The target, a bacterial Rrf2 family transcriptional regulator: MKISARGRYAVRGMLDVALNSRNFPTPLADISLRQAITISNLEQLFAKLRRAGLVRSVRGPGGGYFLAKAPHEITIADILRAVEEPLAPQAKTTDGEQEVAPGQRIDDLLIDVLWSRLTEQIRLMLESITLQDLVDEWEKSEPPGFIEHRYLFNI

The starting minibinder: SIQAIIAELKEELYAIAFVIYPIERAIDENKRLEEMALRRMAEAGPDSPDAAQNERILRGIQDRIRWFEEMLEAQEALWDRLKRELDEARARAQ

The site comprised two parts of the target: a mostly helical stretch from Asn20 to Ile39, and the C-terminal segment from Ile147 to Ile155. The binder met both with its two helices. No experimental data stand behind these structures or outcomes; all were computed. Each trial was compared with the template, the best design up to that point.

Trial 1 changed lysine 10 to arginine and glutamate 76 to leucine, which in the model left the binder about as good at binding. Arg10, in helix 1, kept the lysine's contact with target Ile155 and added a hydrogen bond to its backbone. Leu76, in helix 2, lay against target Tyr151 but could not hydrogen-bond to it, a role binder Glu24 took up. Gains and losses may have cancelled, and the template stayed.

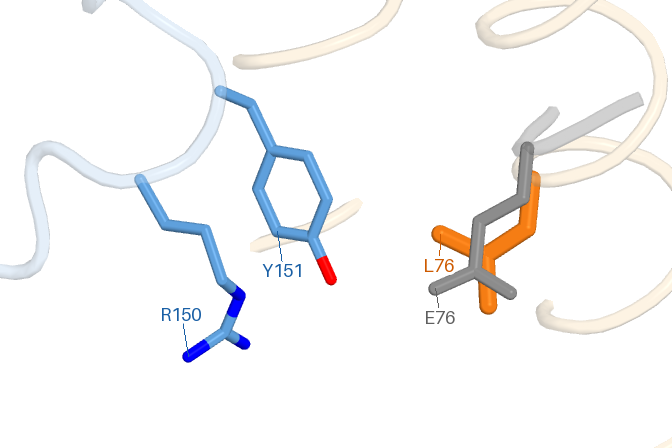
Glutamate 76 to leucine by target Arg150 and Tyr151, with the old side chain gray, the new one orange and target residues blue. The close-ups each come from a single predicted structure, whose polar contacts are dashed; the text counts only contacts that most of the models share.

In trial 2, where methionine 36 became isoleucine and tryptophan 79 became valine, predicted affinity slipped. Met36 in helix 1 had rested on target Leu33, and Trp79 in helix 2 on target Tyr151 and Asn154. The variant could not be placed reliably and was dropped. Valine offers far less surface than tryptophan, and both replacements are beta-branched, which helices tend to disfavor.

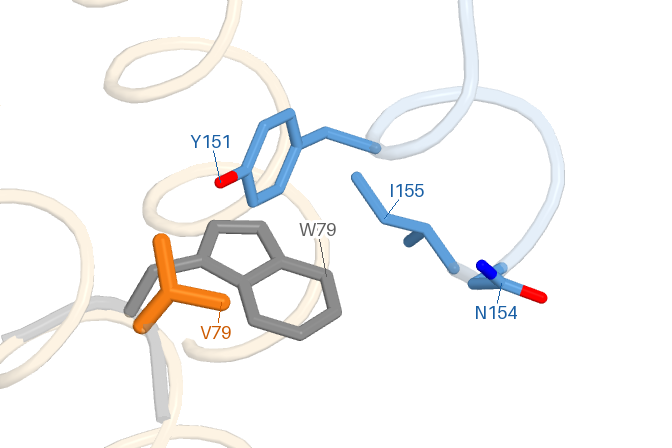
Tryptophan 79 to valine, laid onto the earlier pose, with target Tyr151, Asn154 and Ile155.

With trial 3, lysine 10 to leucine and arginine 40 to methionine, the binder was expected to bind less tightly. Lys10 had touched target Ile155, while Arg40 in helix 1 had hydrogen-bonded to the side chain and backbone of target Ser32. Methionine cannot donate those bonds, a plausible cost, though the variant's position was too uncertain to show it. Neither change was kept.

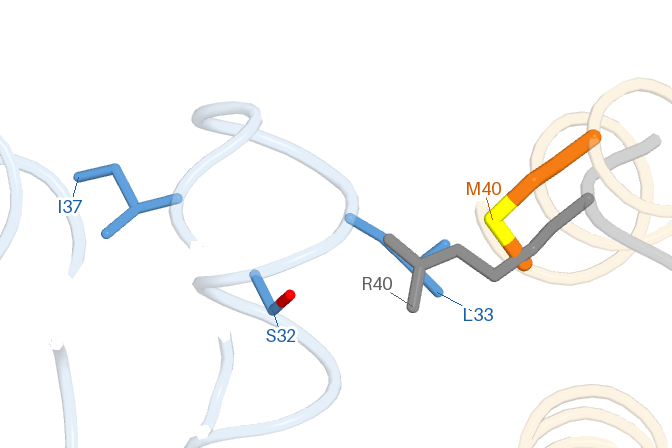
Arginine 40 to methionine, with target Ser32, Leu33 and Ile37.

Trial 4 paired leucine 33 to tyrosine with tryptophan 79 to valine, and the model said the interface weakened greatly. Binder Leu33, in helix 1, had fitted against target Asp30 and Leu33. No dependable arrangement emerged, and the pair was discarded. Since the same valine had done less harm in trial 2 with another partner, the bulky tyrosine may have fitted poorly here.

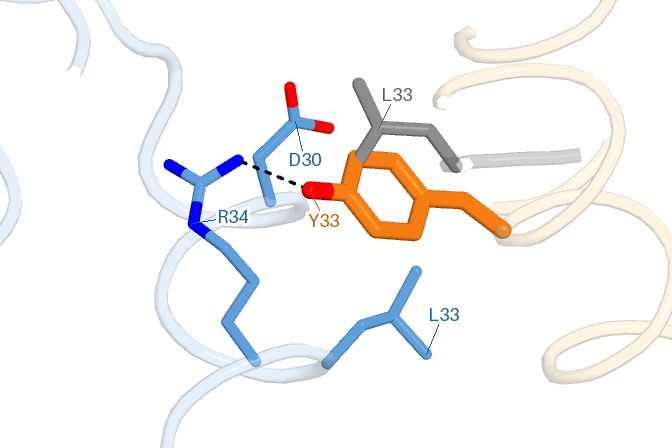
Leucine 33 to tyrosine, with target Asp30, Leu33 and Arg34.

The trial 5 variant, arginine 40 to glutamine and arginine 64 to tyrosine, was predicted to bind less tightly than the template. Arg64 in helix 2 had formed a salt bridge with target Asp30, which neutral tyrosine cannot do, and glutamine has less reach toward target Ser32 than Arg40 had. Either could explain the decline, as the docking was uncertain. Both arginines stayed.

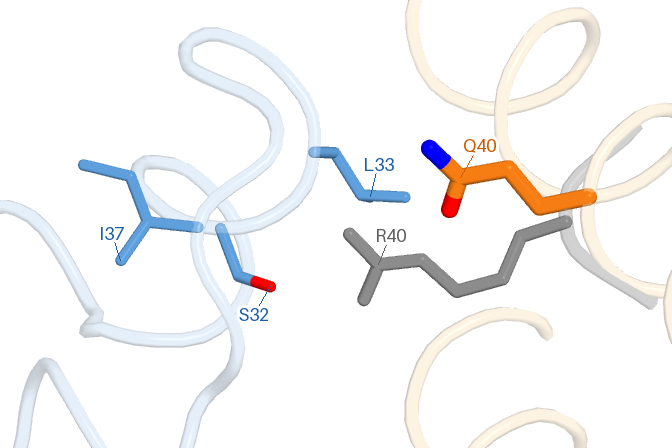
Arginine 40 to glutamine, laid onto the earlier pose, with target Ser32, Leu33 and Ile37.

In trial 6, glutamate 24 to alanine and leucine 33 to arginine weakened the modelled association. Alanine removed the helix 1 carboxylate that had paired with target Arg150. Arginine put a long, charged side chain where leucine had met target Leu33, near the positive target Arg34. Without a trustworthy structure these remained inferences, and the template stood.

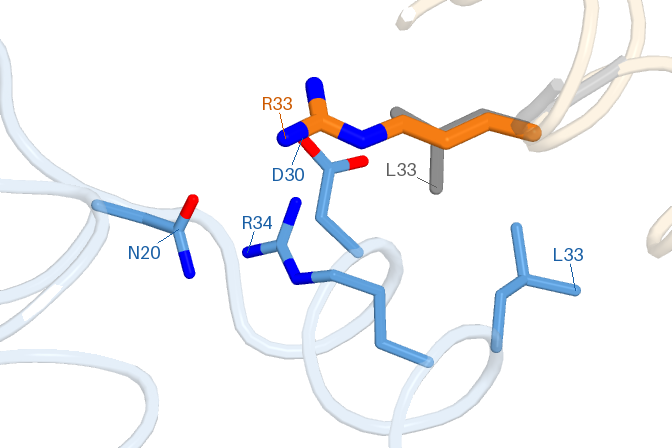
Leucine 33 to arginine, laid onto the earlier pose, with target Asn20, Asp30, Leu33 and Arg34.

Trial 7, tyrosine 21 to glutamine and alanine 37 to tyrosine, appeared in the model to leave the binder worse at binding. In helix 1, Tyr21 had lain across target Ile147, His149 and Leu152, and Ala37 had sat against target Leu33. One change removed a ring and the other added one where space may have been tight. The variant found no convincing placement and was set aside.

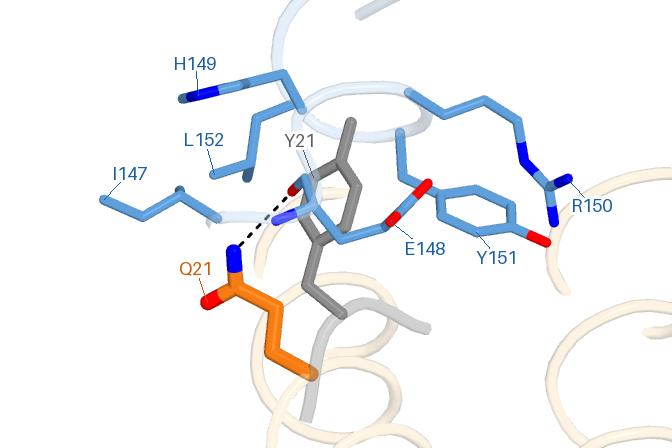
Tyrosine 21 to glutamine, with target Ile147 through Leu152.

In trial 8, where tyrosine 21 became glutamate and arginine 25 became glycine, predicted affinity climbed. Glu21 only grazed target His149, and Gly25, a turn along helix 1, gave up the arginine's contact with target Ile147. The contacts did not explain the gain. The ring at 21 was evidently dispensable, which cast more suspicion on Tyr37 in the previous trial. This variant became the template.

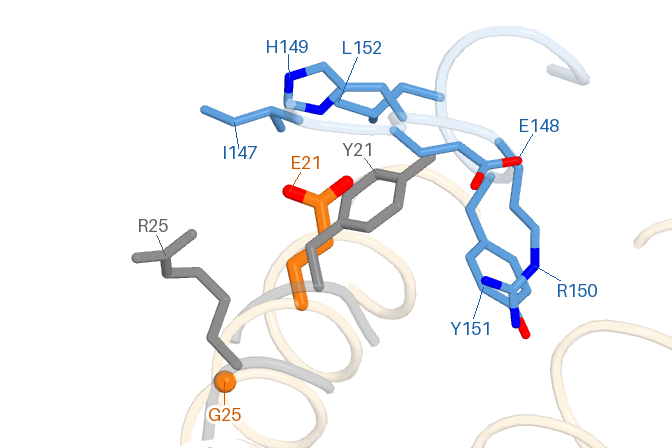
Tyrosine 21 to glutamate and arginine 25 to glycine, with target Ile147 through Leu152.

With trial 9, glutamate 29 to leucine and glutamate 69 to glutamine, the binder was expected to bind far less tightly. Glu29 in helix 1 had made a salt bridge with target Arg34, whereas Glu69 in helix 2 had no lasting target contact. The bound arrangement became uncertain, but leaving Arg34 without its counter-charge seemed the likelier cause. Both glutamates were retained.

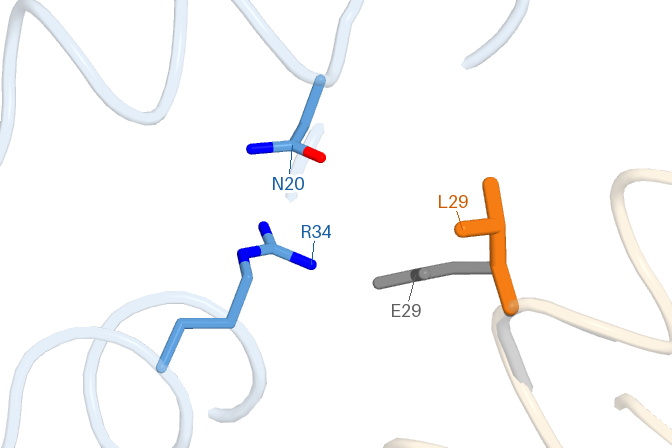
Glutamate 29 to leucine, with target Asn20 and Arg34.

Trial 10 changed isoleucine 57 to valine and leucine 58 to tyrosine, both in helix 2, and the model said the interface strengthened. Val57 still met target Ala29 with a smaller nonpolar side chain, and position 58 held no steady target contact before or after. The contacts offered no explanation, and neither change could be credited alone. Both entered the template.

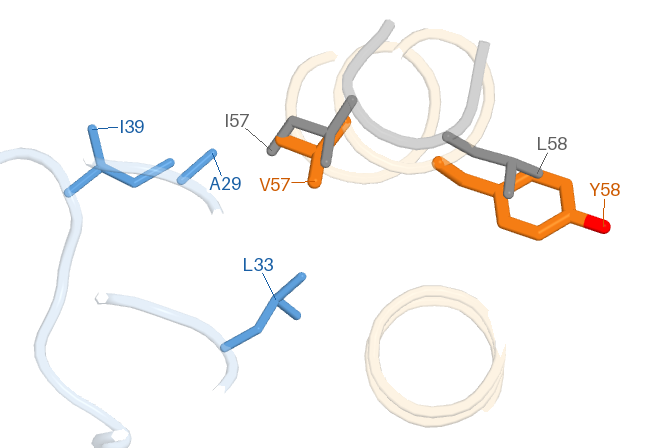
Isoleucine 57 to valine and leucine 58 to tyrosine, with target Ala29, Leu33 and Ile39.

The trial 11 variant, proline 22 to alanine and alanine 74 to glutamate, was predicted to bind about as tightly as the template. Ala22 in helix 1 touched target Asn23 as the proline had, suggesting that either small side chain could serve. Position 74 in helix 2 remained out of steady contact. The template was unchanged.

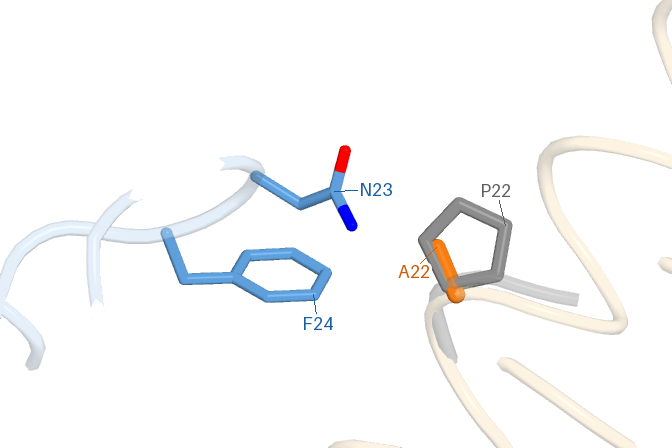
Proline 22 to alanine, with target Asn23 and Phe24.

In trial 12, arginine 40 to leucine and phenylalanine 68 to isoleucine weakened the computed association. Leu40 lost the hydrogen bonds to target Ser32 and only brushed target Leu33. Phe68 in helix 2 had by now come to lie against target Phe24, and isoleucine did not hold that contact. Both a polar anchor and an aromatic pairing were gone, so either might have mattered. The pair was rejected.

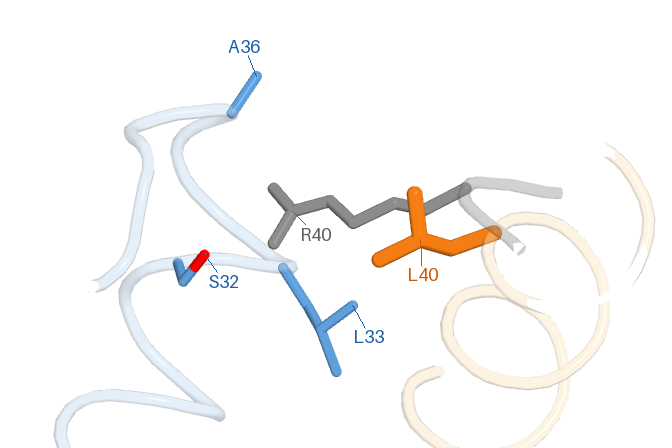
Arginine 40 to leucine, with target Ser32, Leu33 and Ala36.

Trial 13, phenylalanine 68 to leucine and glutamate 76 to aspartate, left the binder apparently worse at binding in the model. Leu68 also lost target Phe24. In this template Glu76 formed a salt bridge with target Arg150, and the shorter aspartate kept only the hydrogen bond to target Tyr151. Binder Phe18 lost touch with target Leu152 as well. The ring at 68 was a loss shared with trial 12, and neither change went forward.

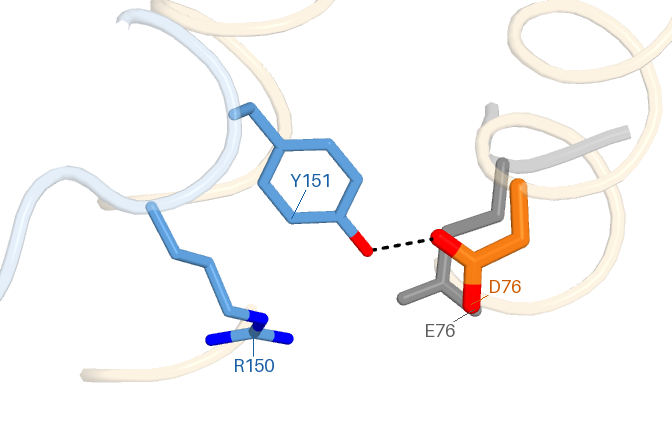
Glutamate 76 to aspartate, with target Arg150 and Tyr151.

In trial 14, where phenylalanine 18 became tyrosine and asparagine 30 became serine, both in helix 1, predicted affinity rose. Tyr18 kept a ring against target Leu152, and position 30 had no persistent target contact in either form. The only new contact brought binder Arg32 near the like-charged target Arg34, which could hardly explain a gain. This variant became the template.

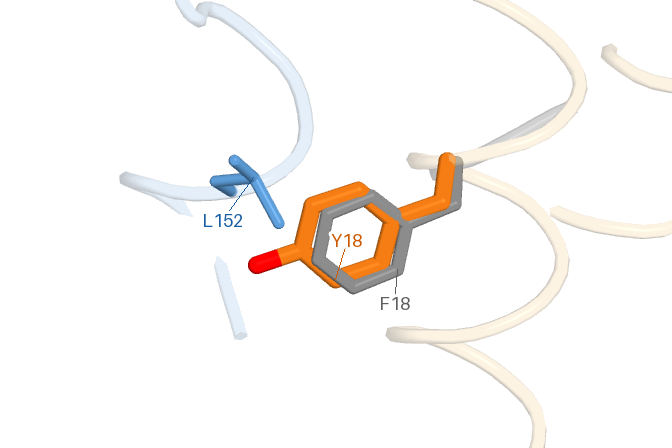
Phenylalanine 18 to tyrosine, with target Leu152.

With trial 15, proline 22 to alanine and arginine 32 to threonine, the binder was expected to bind less tightly. Ala22 preserved the contacts with target Asn23 and Phe24, while Thr32 removed the like-charge approach to target Arg34, which might have been expected to help. The contacts did not account for the decline. Alanine had been tolerated in trial 11, so threonine, a poorer helix former than arginine, was the more likely cause. Neither was adopted.

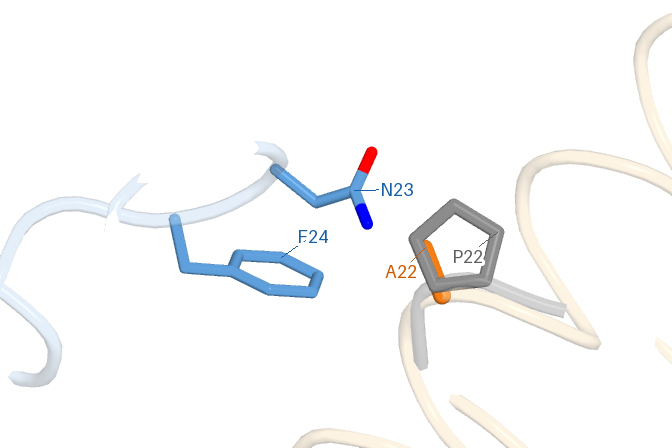
Proline 22 to alanine, with target Asn23 and Phe24.

Trial 16 changed isoleucine 20 to methionine and glutamate 76 to lysine, and the model said the interface stayed about as strong. Met20 in helix 1 kept a nonpolar contact with target Tyr151. Lys76 lost the salt bridge to target Arg150 and scarcely reached Tyr151, but binder Glu24 again picked up a hydrogen bond to that tyrosine, perhaps compensating. The template stayed.

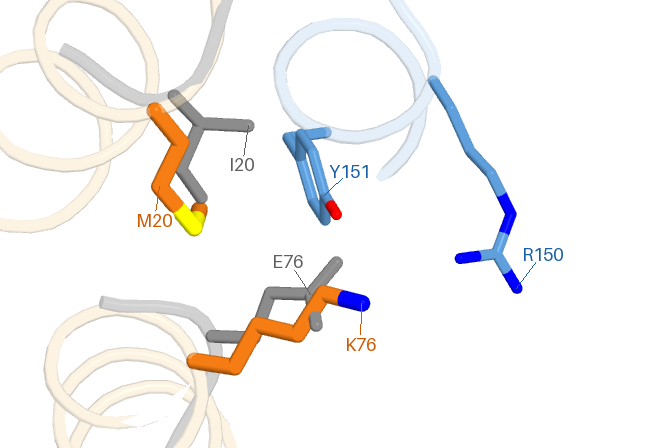
Glutamate 76 to lysine and isoleucine 20 to methionine, with target Arg150 and Tyr151.

The best design came from trial 14 and carried Tyr18, Glu21, Gly25, Ser30, Val57 and Tyr58. Its modelled interface was confident, and it was predicted to bind far better than the start: SIQAIIAELKEELYAIAYVIEPIEGAIDESKRLEEMALRRMAEAGPDSPDAAQNERVYRGIQDRIRWFEEMLEAQEALWDRLKRELDEARARAQ

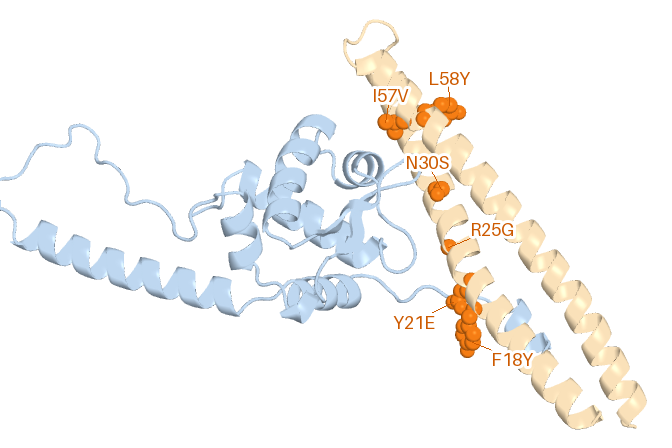
The final complex, with the target pale blue, the binder pale orange and side chains differing from the start as orange spheres.

The predictions favored keeping polar anchors around nonpolar patches, although paired changes left each residue's share uncertain. The anchors were binder Glu29 to target Arg34, Arg40 to target Ser32, Arg64 to target Asp30 and Glu24 to target Arg150. Target Leu33 was best served by binder Leu33, Met36 and a small Ala37, and target Phe24 by an aromatic ring at 68. Binder Leu13, Tyr14, Ala17, Tyr18, Ile20 and the large Trp79 covered the target's C-terminal segment from Tyr151 to Ile155.

Binder positions 21, 25 and 57 accepted smaller side chains, and 76 tolerated leucine or lysine when Glu24 bonded to target Tyr151. The predictions argued against replacing the anchors with neutral residues, adding bulk or charge against target Leu33, and trading the rings at 68 or 79 for aliphatic side chains. The predicted gains came with those features intact, and none was explained by a new favorable contact.